Our starting design is a 66-residue minibinder that lays its first helix across a protein acetyllysine N-acetyltransferase from Pseudomonadota, with its second helix alongside.

The target: MIKEEILKIEGLLKESHNIVFLTGAGISTNSGLPDFRSDNGFWKTNKPIMFRDFLNSYQSRRLSWTRNITLNKTLKKIKPNRGHMFVKEILDAKKGCVITQNIDGLHHRSGIQEKKIIEVHGNATKAKCLDCGISLDLEPFHKAIHDDQVTPDCPKCFGLVKVATISFGQPMNMNDFERSKDKIIESDILIVLGSSLQVQPVASLPGFAVQNGKKLIIINKDPTNFDQYAEVCIHEDICNTVAKINI

The starting binder: QYFSSSSNFRASLEIMKQLIKIFGFDRETIESAIEFVEELLENDDLSDEAREIAREFIAYLESLLR

The two are predicted to dock like this:
Amino acid sequence: MIKEEILKIEGLLKESHNIVFLTGAGISTNSGLPDFRSDNGFWKTNKPIMFRDFLNSYQSRRLSWTRNITLNKTLKKIKPNRGHMFVKEILDAKKGCVITQNIDGLHHRSGIQEKKIIEVHGNATKAKCLDCGISLDLEPFHKAIHDDQVTPDCPKCFGLVKVATISFGQPMNMNDFERSKDKIIESDILIVLGSSLQVQPVASLPGFAVQNGKKLIIINKDPTNFDQYAEVCIHEDICNTVAKINI
Amino acid sequence: QYFSSSSNFRASLEIMKQLIKIFGFDRETIESAIEFVEELLENDDLSDEAREIAREFIAYLESLLR
């Protein structure tokens, strides 16, 4: 029975003023992922584009944008679920942010303010300048591909623009990870939703939070290495669990 | 040089995992992902740590084929 755990979460939420969420792929499980089995042949013939190839090959850059068009058609078919809305409702009422491993853009689509979202692995629904780091909408780049035109350069610095995910061989910008640590220091509690906590450096954040005296809640279907440090740990479906929590 | 940082490599593999989830976890998709990571292991630029991470990821993908 998880009823005692639910009541404890409710108490922790009521006493907290600054709440940080850490989310992984498990929060998006119930978002209505389409069955693309008819499109799986696409994946078989479309091996990932290495970062070096993106930099050095016009054809690789155009292929990257073409694949991103296809991916975003798929992503438009999924919706924020009760888990995403739970995070939004809390962050509307409290200080804090969501730190996410996900690239699907569903926290943005749930209505969370951009300044309250840290996307440590990037965002497949956004573009980013490789030189100045500005975040850009995909539309001009997709339009250029649809119109068989050269994709635009960065409007700020004229640098090369790429989808805002990390490609194989691409240097990781550690600024978002350092911002994540700063947000945890400012918080009262870290709440993990749907992350196995196995992917570094993000997997270190619950340990960092505990070491700095922050309370920890974990809701993840599978066990994590940090379960024993959590004030509450629930191994159940995230959407069903958060639906029981009275905010 | 491509994979000089374990953090970069782990992040890229996590993104690949998310792409697999979006397009489906059927056998052919998982087998194609394994083949790609095996090709990365043939790359002379991989550090020993990155090679171990790649092998762990292949084992994970193989576990999905059971």

Binder helix 1 runs from target Met172 past His121 toward Leu71, and both helices touch target Trp43 and Phe168. All structures here are computed, and each swap's effect is inferred from the predicted interface rather than measured. Each mutant is built on the best design so far, the reference.

We begin with Tyr2 to Gln, Glu14 to Gln and Glu39 to Arg. Tyr2 has no steady partner, Glu14 touches target His121 and Val199, and Glu39 pairs with target Lys47. Predicted affinity decreases sharply, and the binder cannot be reliably placed. Arginine facing lysine may be repulsive, though any of the swaps could be responsible.

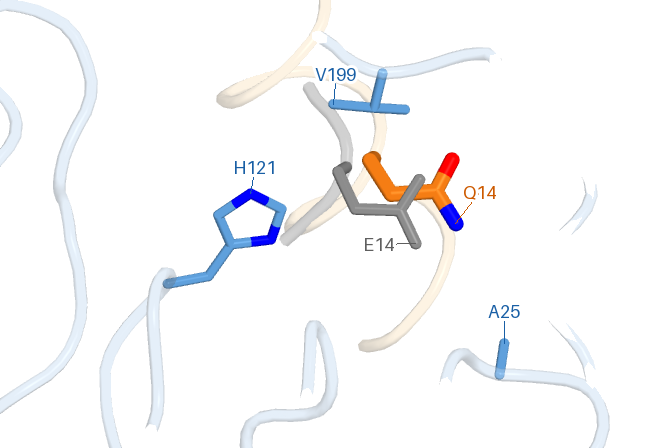
Glu14 to Gln, old side chain gray and new orange, with target Ala25, His121 and Val199 in blue. Dashes in these pictures mark polar contacts in a single prediction; the text counts only contacts that most of the models share.

Next is Phe23 to Ala, removing a ring that rests on target Trp43 and Leu71. The modelled interface improves, making this the reference. The alanine's backbone hydrogen-bonds to target Arg37, and binder Tyr2 reaches target Phe168. Perhaps losing bulk lets the helix settle differently in this sequence.

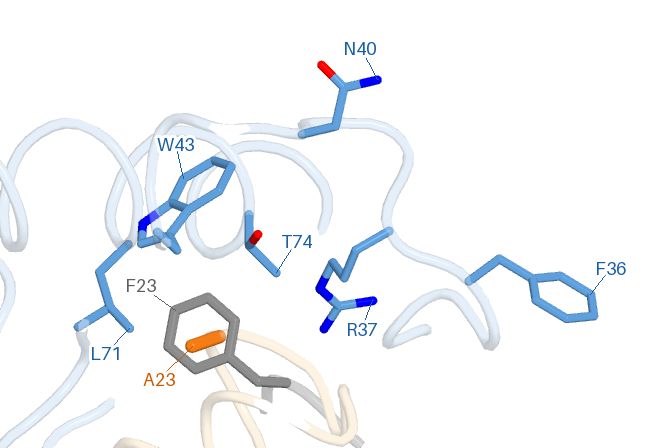
Phe23 to Ala, with target Arg37, Trp43 and Leu71.

Now take Ala11 to Pro, Ile22 to Leu and Ala23 to Phe. Ala11 meets target Met172, Ile22 meets target Leu71, Thr74, Leu75 and Ile103, and Ala23 has that backbone bond. This is a far poorer predicted binder. The pose moves, with Pro11 on target His121, Leu22 keeping only Leu75, and Phe23 back around Trp43. I suspect proline, which disrupts helical hydrogen bonding, but it is not tested alone.

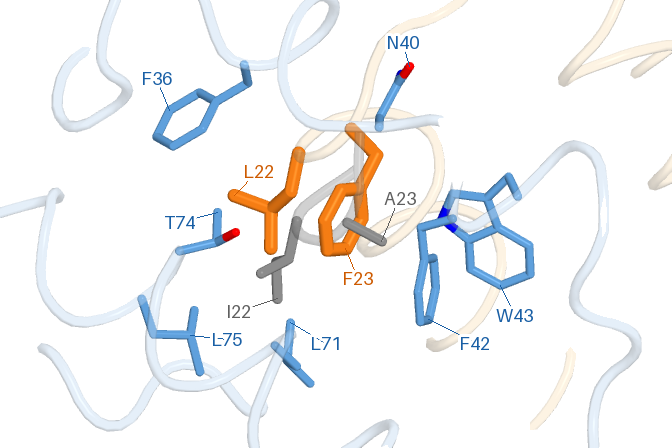
Ala23 to Phe and Ile22 to Leu, with target Phe42, Trp43, Leu71 and Leu75.

What about Asn8 to Ser, where asparagine just grazes target Met172? Predicted affinity is essentially unchanged, so the reference stays. Serine hydrogen-bonds to the Met172 backbone, but contacts lost by binder Tyr2 and Ser7 may offset that gain.

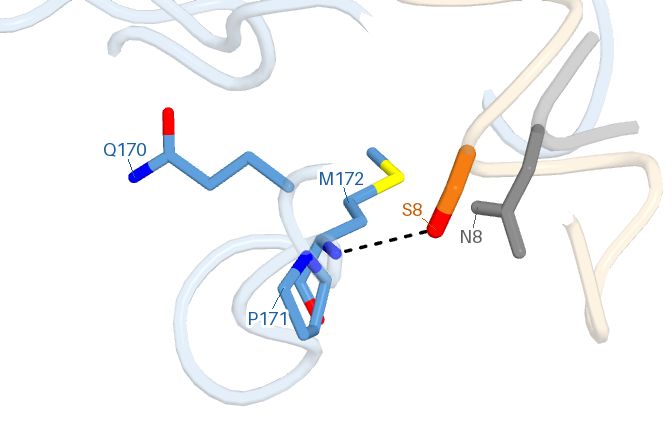
Asn8 to Ser, with target Gln170, Pro171 and Met172.

Consider Asn8 to Tyr, Glu14 to Trp and Ala23 to Tyr, at positions touching target Met172, Val199 and Arg37, respectively. The combination is predicted to be severely damaging. No dependable pose emerges, so crowding by the large rings is only a guess.

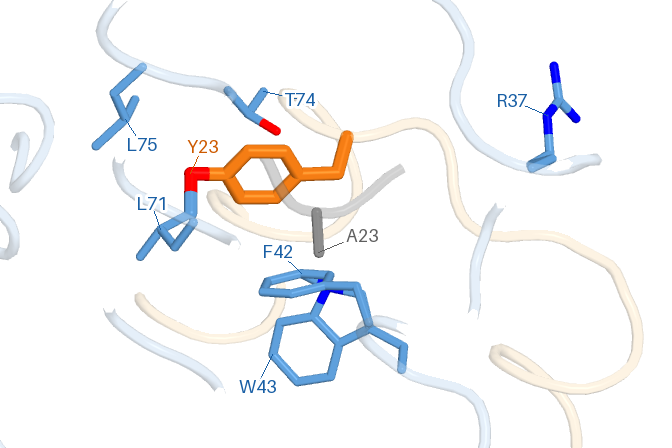
Ala23 to Tyr, with target Arg37, Trp43 and Leu71.

Then come Asn8 to Ser, Ile22 to Leu and Asp44 to Glu. Asn8 brushes target Met172, Ile22 occupies the patch around target Leu75, and Asp44 has no regular contact. This mutant is expected to be a stronger binder, and all its swaps carry forward. In a shifted pose, Ser8 bonds to the target backbone at Gln170 and Met172, Leu22 touches Leu75, and Glu44 just reaches Met50. Ser8 was neutral alone, so the gain probably involves the other swaps or the combination.

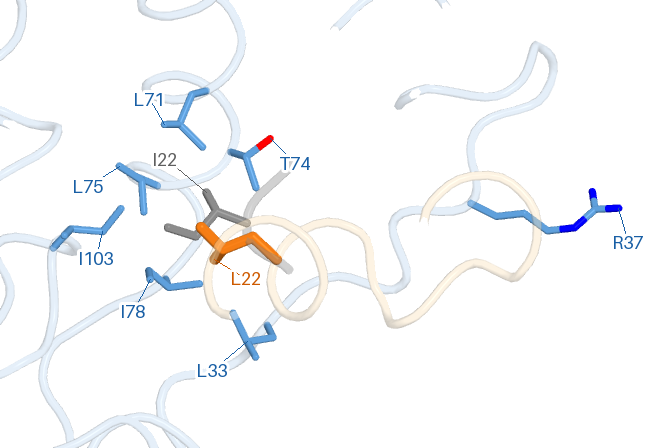
Ile22 to Leu, with target Leu71, Thr74, Leu75 and Ile103.

The next mutant has Ala23 to Ser, Glu28 to Ile and Leu40 to Phe. On the target, Ala23 skims Phe36, Glu28 bonds to the Gly41 backbone, and Leu40 lies against Met50 and Phe168. The swaps are predicted to be tolerated, without displacing the reference. Ser23 and Phe40 keep the same partners, while Ile28 moves to target Trp43 and Thr45, plausibly an even trade of hydrogen bonding for nonpolar contact.

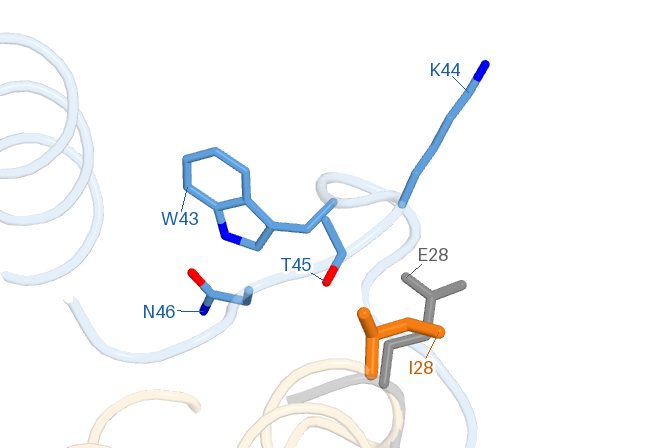
Glu28 to Ile, with the old binder overlaid on the new pose, beside target Trp43 and Thr45.

Now we try Tyr2 to Ser, Thr29 to Leu and Arg66 to Gln. Tyr2 touches target Arg52 and Gly169, Thr29 touches target Trp43, and Arg66 has no consistent partner. The modelled interface holds level, and we keep the reference. Ser2 lets go, Leu29 retains Trp43 and Gln66 stays free, suggesting this pose depends little on the tyrosine.

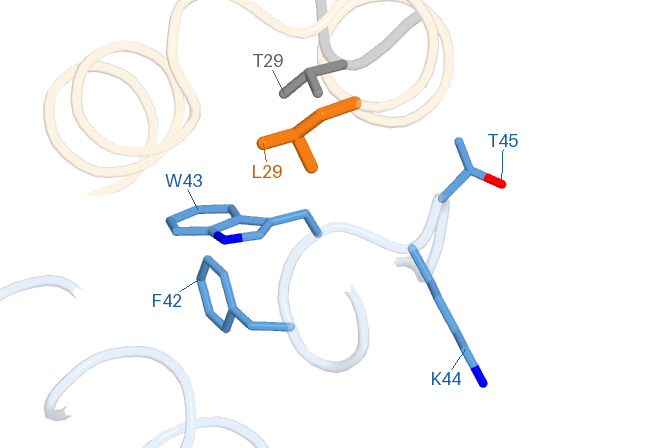
Thr29 to Leu, with target Phe42, Trp43 and Lys44.

Ser7 to Glu replaces a residue in light contact with target Met172, Met174 and Pro201. Predicted affinity increases, and Glu7 joins the reference. The glutamate itself only grazes Met172, but binder Gln1 gains a backbone hydrogen bond with target Met174, and Tyr2 meets target Pro171. The benefit may be indirect, through a better-seated N-terminus.

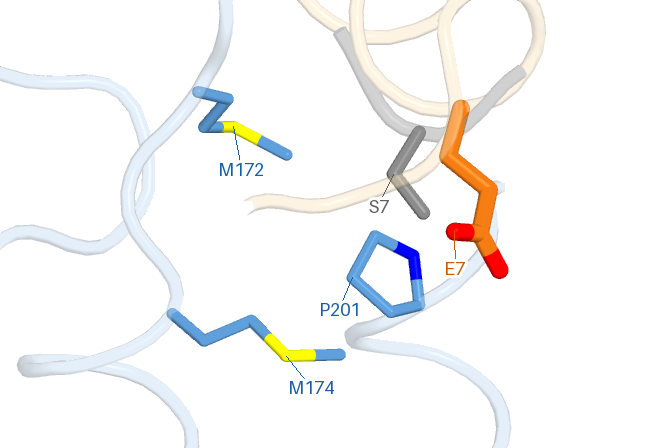
Ser7 to Glu, with target Met172, Met174 and Pro201.

A turn along the helix, Arg10 to Gln changes a side chain lying on target Val199. This is an equally good predicted binder, or nearly so, and is not kept. Glutamine instead touches target Gln200 and bonds to its backbone, apparently a comparable arrangement.

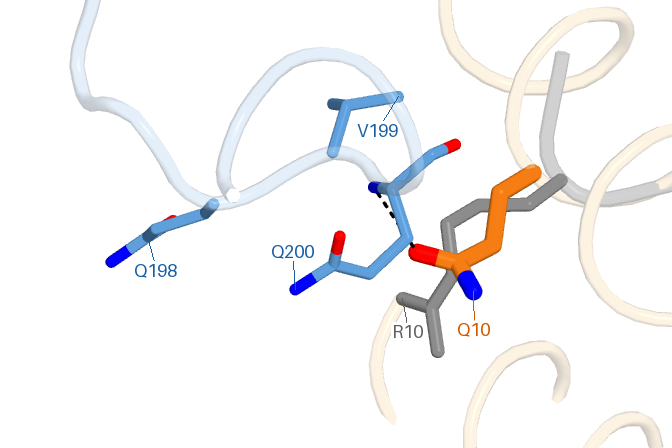
Arg10 to Gln, with target Gln198, Val199 and Gln200.

Next come Ala23 to Phe, Phe25 to Lys and Thr29 to Ser. Ala23 contacts target Phe36, Phe25 has no steady partner, and Thr29 leans on target Trp43. The set is predicted to be advantageous and becomes the reference. Phe23 now nestles among target Leu33, Phe36, Phe42, Thr74, Leu75 and Ile78. Ser29 bonds to the target's Phe42 backbone, and Lys25 brushes the target's Thr29.

Remember that removing this ring helped earlier, when it sat against Trp43 and Leu71. Its value seems to depend on which hydrophobic patch it can reach, although we cannot divide the credit among these swaps.

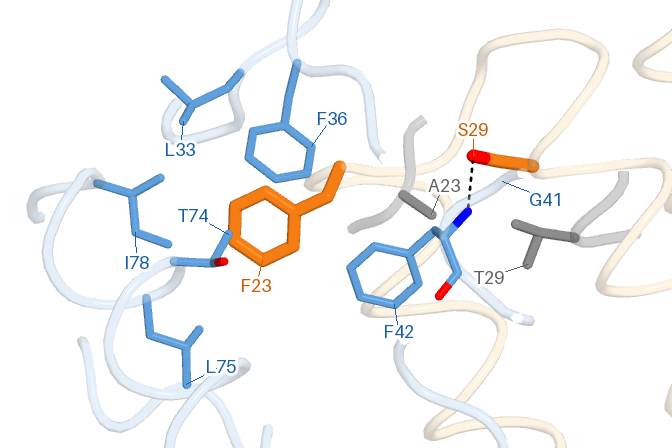
Ala23 to Phe and Thr29 to Ser, with target Leu33, Phe36, Gly41, Phe42 and Ile78.

Leu19 to Glu alters a residue surrounded by target Phe42, Trp43 and Leu71. The mutant is expected to be a weaker binder, so leucine stays. Glutamate keeps Leu71 and forms a salt bridge with target Arg67, but loses the aromatic contacts. That bridge probably cannot repay the cost of putting a charge in oily surroundings.

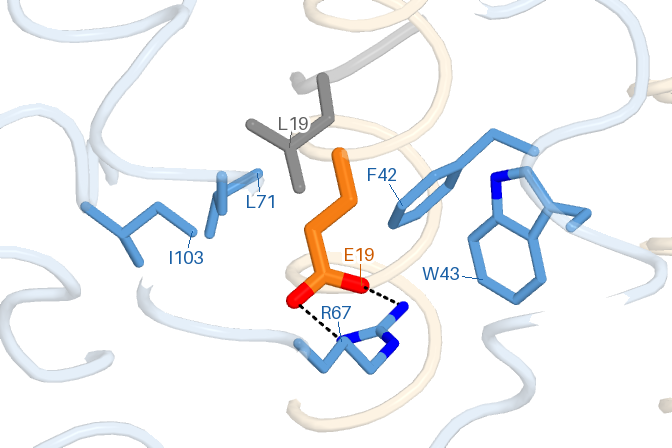
Leu19 to Glu, with target Phe42, Trp43, Arg67 and Leu71.

Now take Tyr2 to Lys, Ser12 to Phe and Ser29 to Val. Tyr2 lies along target Pro171 to Asn173, while the serines bond to target backbone, Ser12 at Ile166, Ser167 and Phe168, and Ser29 at Phe42. The modelled interface deteriorates badly. Lys2 hardly reaches target Met174, Phe12 rests on Pro48, Ser167 and Phe168, and Val29 meets Trp43. Losing the serine hydroxyls is a plausible cause, though no swap is isolated.

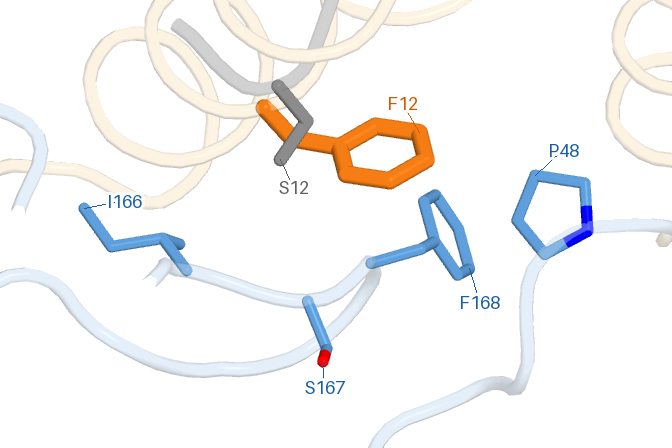
Ser12 to Phe, with target Pro48, Ile166, Ser167 and Phe168.

What about Glu28 to Leu, where glutamate lies against target Asn40 and Gly41? Predicted affinity decreases, and the reference stands. Leucine touches the same residues, so the contacts offer no clear explanation.

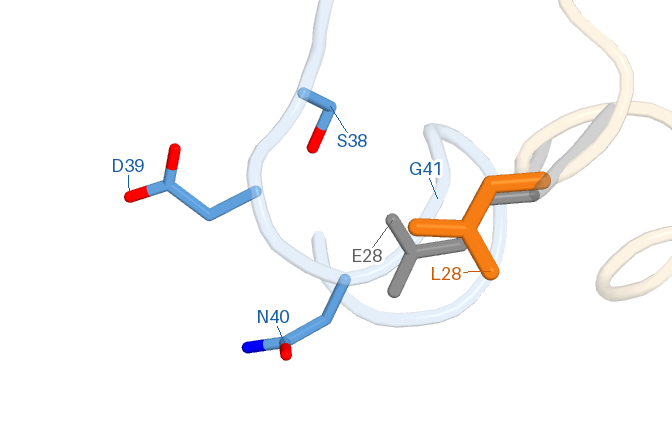
Glu28 to Leu, with target Asn40 and Gly41.

Consider Glu28 to Thr, Ser29 to Leu and Glu44 to Leu. Glu28 and Ser29 line the target from Asn40 to Phe42, and Glu44 touches target Met50 and forms a salt bridge with Arg52. We get a much poorer predicted binder. Thr28 and Leu44 only skim target Lys44 and Met50, respectively, and Leu29 moves to Trp43. Leucine at 29 was tolerated earlier, so the cost may lie in losing the backbone bond and salt bridge that this reference has acquired.

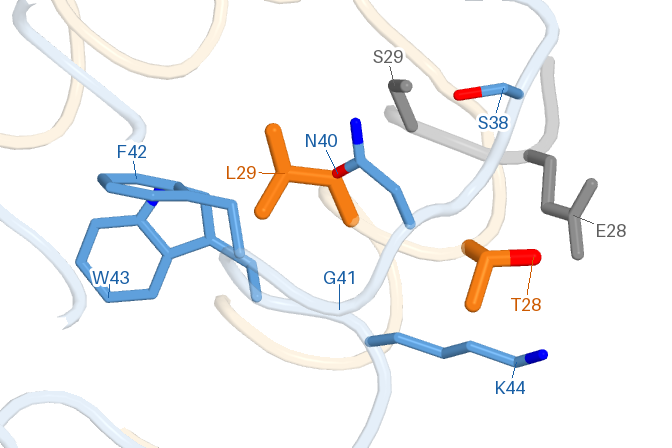
Ser29 to Leu and Glu28 to Thr, with target Gly41, Phe42, Trp43 and Lys44.

The best design overall is therefore the mutant that brought in Phe23, Lys25 and Ser29: QYFSSSESFRASLEIMKQLIKLFGKDRESIESAIEFVEELLENEDLSDEAREIAREFIAYLESLLR

It differs from the start by Ser7 to Glu, Asn8 to Ser, Ile22 to Leu, Phe25 to Lys, Thr29 to Ser and Asp44 to Glu. It is a far better predicted binder, with a confidently modelled interface.

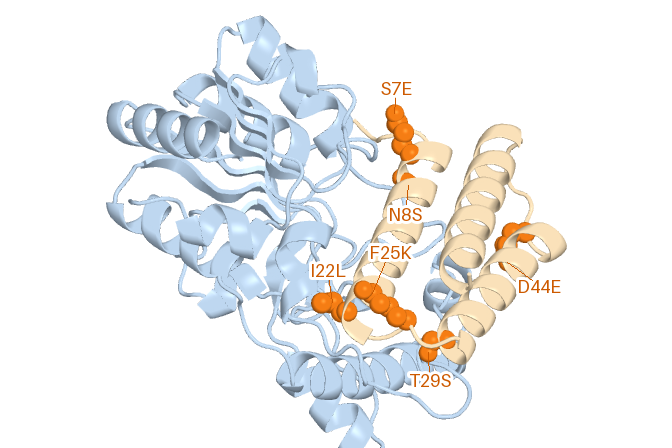
The final complex, target pale blue and binder pale orange, with side chains that differ from the start as orange spheres.

So what does this target want? The predictions favor a hydrophobic binder face, with Phe9, Leu13, Met16, Phe36 and Leu40 around target Phe168, and Leu19 and Ile20 against target Trp43. Phenylalanine suits position 23 when it reaches the patch around target Leu33 and Phe36, as it does alongside binder Leu22, Lys25 and Ser29.

They also favor small hydrogen-bonding side chains where the target offers backbone, as with binder serines 8, 12 and 29, and glutamate at 7, with the N-terminus lying along target Pro171 to Met174. Binder glutamates 35, 39 and 44 complement target Lys44, Lys47 and Arg52.

In this design, the predictions argue against a negative charge at 19 and leucine at 28. More tentatively, since these swaps came in groups, they discourage proline at 11, large rings at 8, 12 and 14, nonpolar replacements for Ser29, and giving up the acids at 39 and 44.